Student: The target is the bacterial large ribosomal subunit protein bL17.

Target sequence: MSYRKFNRNTSNRKAMFRSVLTAFFKNERIETTETKAKEISGLADKMITLAKKGDLSARRQVLAFLVDEDATKKLFDVIAPKYADRNGGYTRIYKTAPRRGDAAEMAILELI

Starting binder: SKKLAAVMEPIEGKIDLIMMGFIDSVKAAFDAKEEELRKSGLSKKEQARRLEAFETKLFPRKEREMDAAIDGVDAEYEEAEEEASQ

Structure prediction before any mutation:
């Protein structure tokens, strides 16, 4: 097996965060490791803050980061309007039972 | 393995910080450019056109900066994974 497979792709790490964040905006809730939930929470707060601005420039910035058009549309049209009167702290994290296979510390990240 | 997980957690945290920094840096650059254009006396249509041209140049450069930073973290990950597998 080639260990270069694990070294190779900066795009894969970015893609993982983009994919999880995209799924979060589409479903407004995800289950993941506690560590990833905390990381995605920060990114989600920044994306929501951009979307509250609501102009074309903000939409292009979010789309450049998320790449997913459907998630971007939902963020701007559905999610961000809910938080017009709040500044920051748009998500919450609930710890859940450890994952069986590897006993990973799991959590649910959801919109407030 | 537990050894790999202990090394990986700080490394994954570095990638998160890099991506958050990218978002902040891009937003700051756009905000500064919008303010410049707002003070320029140009029409709203011309402001939008110039902002779009700015965006086209800015984002590839910021993406390359982010990629370079993540590459450095990936080198740390590869070393940690190799040690954990021994």
């Amino acid at each position: 097996m080639s260990y270069r497979k694990f070294n190779r792709n900066t795009s894969n790490r970015k893609a993982m965060f983009r994919s999880v964040l995209t799924a979060f905006f589409k479903n407004e809730r995800i289950e993941t490791t506690e560590t990833k939930a905390k990381e995605i929470s920060g990114l989600a707060d920044k994306m929501i803050t951009l979307a509250k601005k609501g102009d074309l420039s903000a939409r292009r910035q979010v789309l450049a980061f998320l790449v997913d058009e459907d998630a971007t549309k939902k963020l701007f049209d559905v999610i961000a309007p809910k938080y017009a009167d709040r500044n920051g702290g748009y998500t919450r994290i609930y710890k859940t039972a450890p994952r069986r296979g590897d006993a990973a510390e799991m959590a649910i990240l959801e919109l407030i | 393995s537990k050894k790999l997980a202990a090394v990986m957690e700080p490394i994954e945290g570095k990638i998160d910080l890099i991506m958050m920094g990218f978002i902040d840096s891009v937003k700051a650059a756009f905000d500064a450019k919008e303010e410049e254009l707002r003070k320029s006396g140009l029409s709203k249509k011309e402001q939008a056109r110039r902002l779009e041209a700015f965006e086209t140049k800015l984002f590839p450069r910021k993406e390359r900066e982010m990629d370079a930073a993540i590459d450095g973290v990936d080198a740390e990950y590869e070393e940690a994974e190799e040690e954990a597998s021994q």

All structures and binding effects here are predicted by computation, not measured in a laboratory.

What happens in the first round, with D16A in the binder's first helix?

Tutor: It brings a large predicted gain and becomes the parent, the design that further changes build on. D16 lies against target E39, while A16 touches both E39 and F17. Removing a negative charge beside a glutamate probably relieves repulsion, and a methyl group suits the neighbouring aromatic ring. Hydrogen bonds also appear from binder E9 to target T35 and from the backbone of binder G13 to target E39.

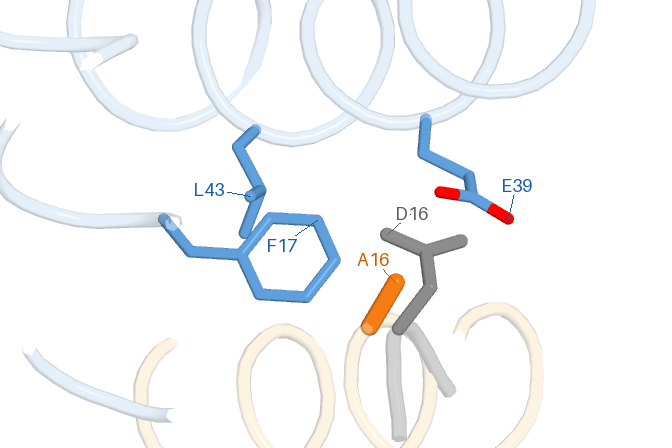
D16A with target F17, E39 and L43, showing the old side chain in gray, the new one in orange and target residues in blue. Dashes in these pictures mark polar contacts in a single prediction; some don't hold up in repeat predictions, and the text doesn't count them.

Student: What about D74F, in the second helix?

Tutor: The modelled interface improves, and the change is kept. D74 forms a salt bridge with target R13. F74 gives that up but rests against target F6, N9 and R13, while binder E12 now pairs with R13. The ring's broader surface plausibly outweighs the losses, which include a hydrogen bond from binder E78 to target N9.

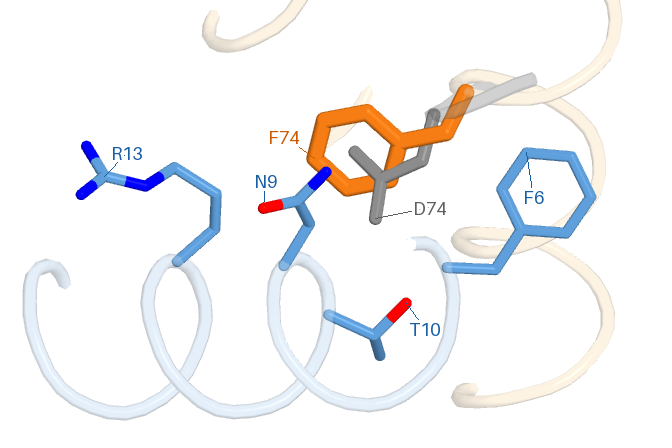
D74F with target F6, N9, T10 and R13.

Student: And E52Q, also in the second helix?

Tutor: It scores about level with the parent, so E52 stays. The glutamate only grazes target R60 in this parent, whereas glutamine lies against it and forms a hydrogen bond. That closer contact may merely compensate for the lost charge attraction.

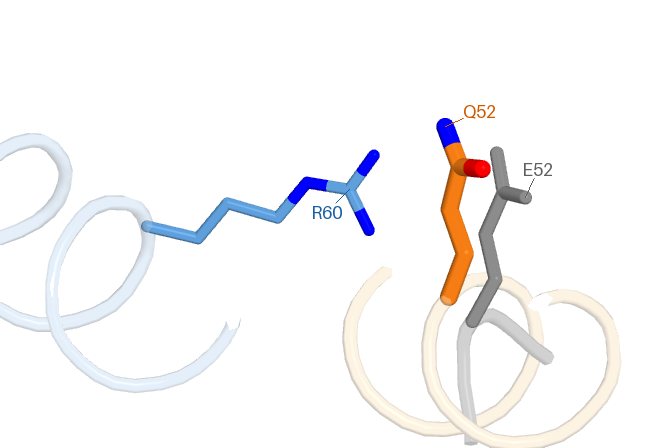
E52Q with target R60.

Student: How do E12D and F30S do together in the first helix?

Tutor: The pair outperforms the parent in silico, and both carry forward. D12 keeps the salt bridges to target R13 and K36 and the contact with F17, but the shorter acid no longer sits close to target E39. S30 trades the ring's contact with target Q61 for a light touch on S57 and Q61. Target S57 also switches its hydrogen bond from binder E34 to E55. Reduced repulsion may help, but neither change is tested alone, so neither can take the credit.

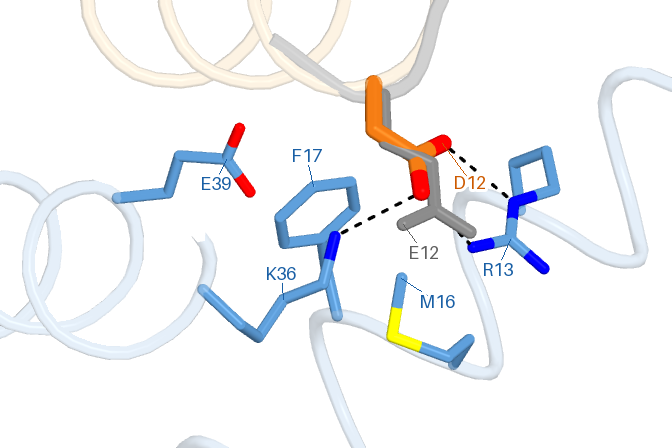
E12D with target R13, F17, K36 and E39.

Student: What does I23L do in the first helix?

Tutor: There is no clear predicted difference, and I23 remains. Isoleucine touches target K46, M47 and F65, while leucine retains only F65. A hydrophobic side chain reaching that ring may be sufficient.

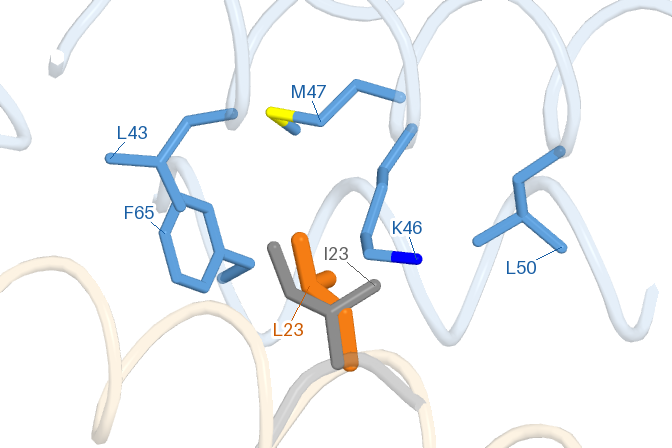
I23L with target K46, M47 and F65.

Student: And K27A, a turn further along?

Tutor: The modelled interaction holds steady, so the parent stands. K27 leans on target L50, whereas alanine just brushes L50 and Q61. The lysine's contact apparently contributes little.

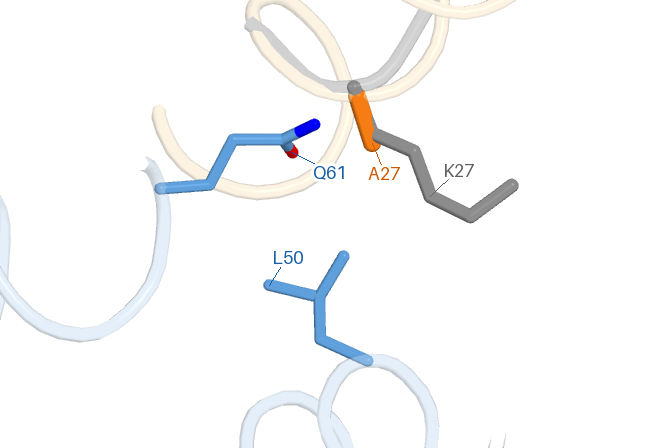
K27A with target L50 and Q61.

Student: What about E52A with E78A, toward opposite ends of the second helix?

Tutor: Together they roughly match the parent, and neither is kept. A52 loses most of the contact with target R60. A78 reaches target F6, where E78 has no steady partner. These effects could cancel, or both could be negligible.

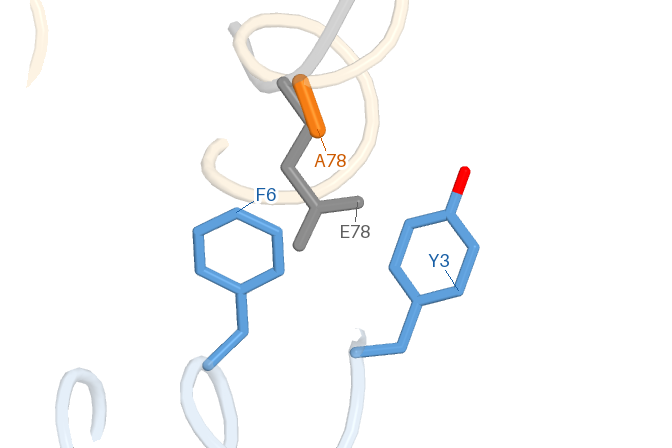
E78A with target Y3 and F6.

Student: And E78D alone?

Tutor: It yields neither a predicted gain nor a loss, so E78 stays. Unlike that glutamate, D78 forms a salt bridge with target R8, as does binder E81. Such pairs often add little when water competes for the charges, which may apply here.

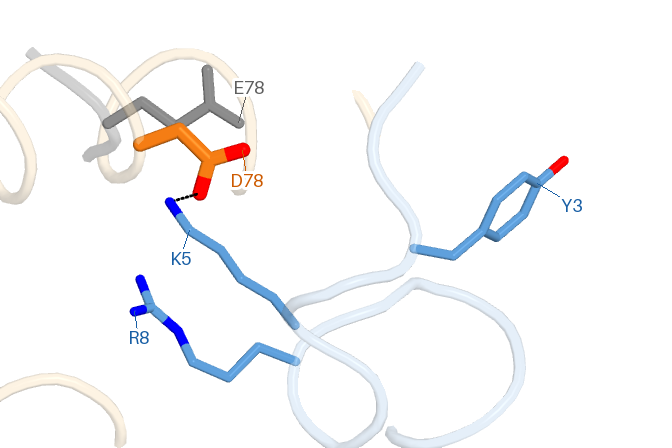
D78 and the glutamate it replaces in E78D, with target Y3, K5 and R8.

Student: Back in the first helix, how does A16F fare?

Tutor: It scores about the same, and alanine stays. The ring keeps target F17 and E39 and adds L43, but binder G13 loses its backbone hydrogen bond to E39. Since small and large nonpolar residues perform alike, the earlier gain probably comes mainly from removing the aspartate.

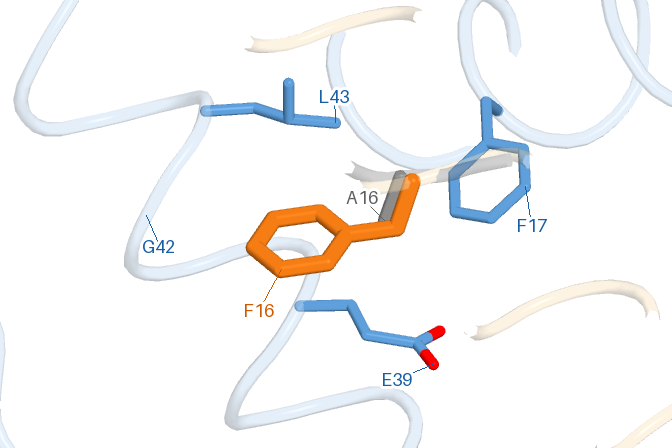
A16F with target F17, E39, G42 and L43.

Student: What about M20S in the same helix?

Tutor: The modelled interaction is about as strong as before, and M20 is retained. Methionine spans target G42, L43 and K46, while serine meets only K46. The contacts don't explain why this costs so little.

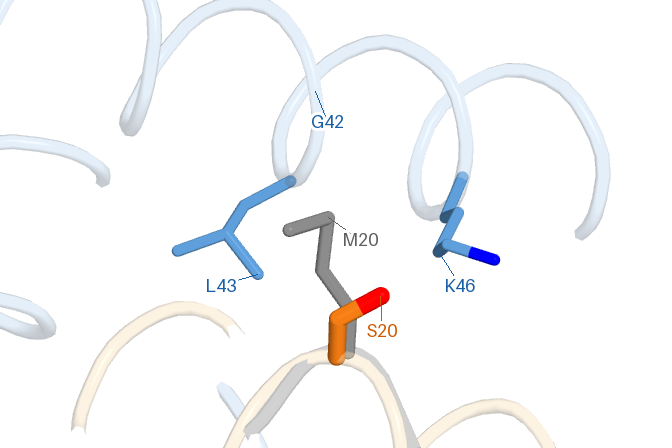
M20S with target G42, L43 and K46.

Student: How does K27V compare?

Tutor: It ties with the parent in silico and is set aside. Valine preserves the contact with target L50, suggesting that a charge is unnecessary there. New hydrogen bonds from binder S30 and E55 to target Q61 bring no evident benefit.

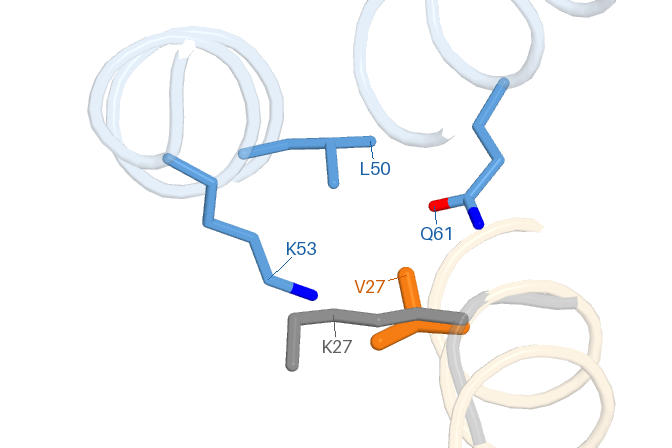
K27V with target L50, K53 and Q61.

Student: And G13R, earlier in the first helix?

Tutor: The prediction hardly moves, so glycine stays. Both residues bond to target E39 through the backbone, and arginine adds no salt bridge, which may be why it offers nothing extra. Binder E9 also loses its hydrogen bond to target T35.

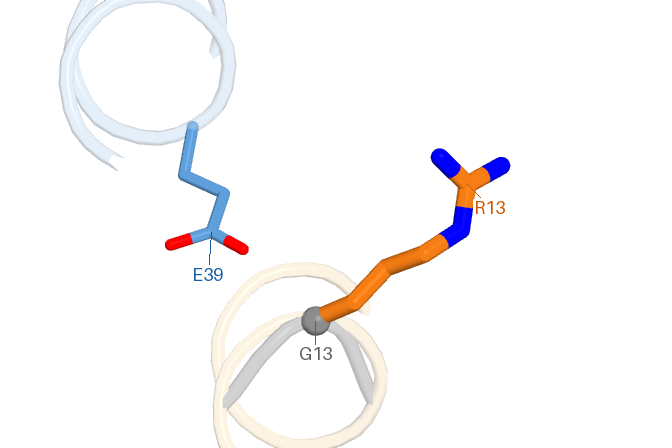
G13R with target E39.

Student: What does K27I do?

Tutor: It scores on a par with the parent and is not adopted. Isoleucine sits against target L50, as lysine does. With alanine and valine also performing similarly, this position seems tolerant.

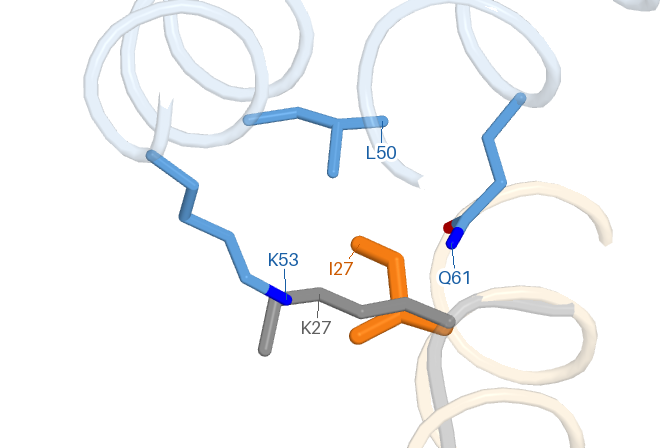
K27I with target L50, K53 and Q61.

Student: And F74L in the second helix?

Tutor: Predicted binding is essentially unchanged, and F74 stays. In this parent the ring touches target N9 and R13; leucine keeps both and adds R8 and T10. Hydrophobic bulk, more than aromaticity, may therefore be the advantage over aspartate.

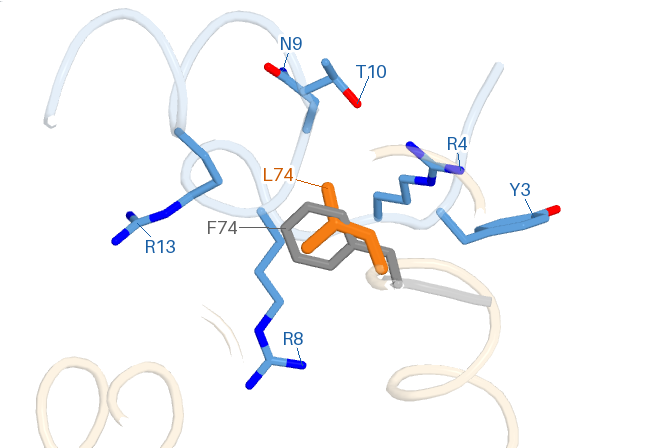
F74L with target R8, N9, T10 and R13.

Student: What if G13R is combined with E55Y in the second helix?

Tutor: The combination comes out even in silico, so neither carries forward. Y55 keeps the hydrogen bond to target S57 but replaces the salt bridge to R60 with simple contact. The new arginine again bonds to target E39 through its backbone. Binder S30 and E34 gain hydrogen bonds while E9 loses its bond to target T35, so the exchanges may balance.

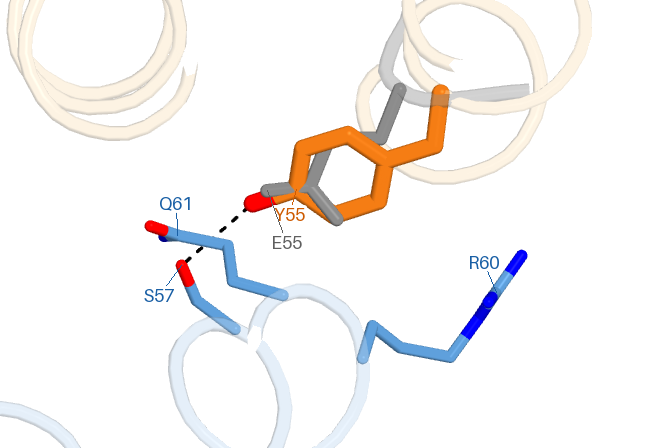
E55Y with target S57, R60 and Q61.

Student: How about M20L in the first helix with E63D in the second?

Tutor: The modelled interface neither improves nor deteriorates, leaving the parent in place. Leucine covers target G42, L43 and K46, as methionine does. The shorter D63 keeps the salt bridge to target K14 but loses R18, while binder M66 gains contact with K14. The R18 pairing seems dispensable in this combination.

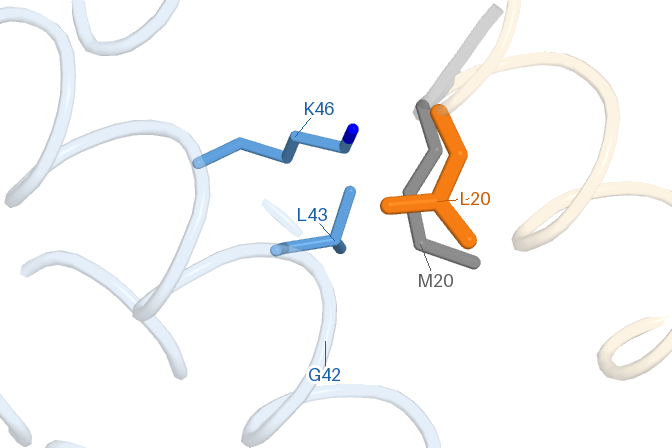
M20L with target G42, L43 and K46.

Student: What happens with E81L, near the end of the second helix?

Tutor: It scores above the parent and is kept. E81 only skims target K5, and L81 has no steady target contact, so the contacts don't explain the gain. Leucine might favour the helix or ease repulsion in this acidic stretch of the binder, but that is conjecture.

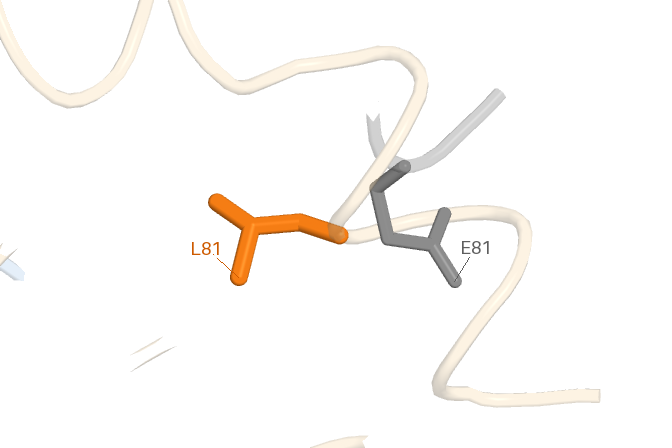
E81L, with the old binder laid onto the new pose and no target residue close enough to draw.

Student: Which design is best overall?

Tutor: The one carrying E12D, D16A, F30S, D74F and E81L, which far outperforms the start in silico and has a confidently predicted interface.

Its sequence is: SKKLAAVMEPIDGKIALIMMGFIDSVKAASDAKEEELRKSGLSKKEQARRLEAFETKLFPRKEREMDAAIDGVFAEYEEALEEASQ

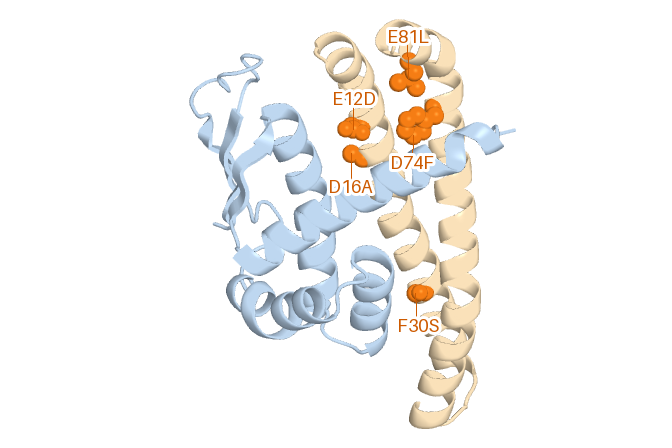
The whole final complex, with the target in pale blue, the binder in pale orange and side chains that differ from the start as orange spheres.

Student: So what does this target want from a binder?

Tutor: The predictions favour a nonpolar face on the first helix, with I15, A16, M19, M20, F22 and I23 covering the target surface around F17, L43, M47 and F65. On the second helix, they favour a sizeable hydrophobic residue at 74, either phenylalanine or leucine, against target N9 and R13.

Around these, binder acids meet the target's positive charges: D12 with R13 and K36, D24 with K46, D31 and E34 with K53, E55 with R60, and E63 and D67 with K14. Many of these positions are never varied, so their importance is inferred from contacts. Aspartate at 12 and serine at 30 are favoured as a pair, and leucine at 81 without a clear structural reason.

The main thing to avoid is an acid crowding target E39, especially from binder position 16. Extra bulk at 16, a branched hydrophobic residue at 27 or added salt bridges to target R8 bring no predicted gain.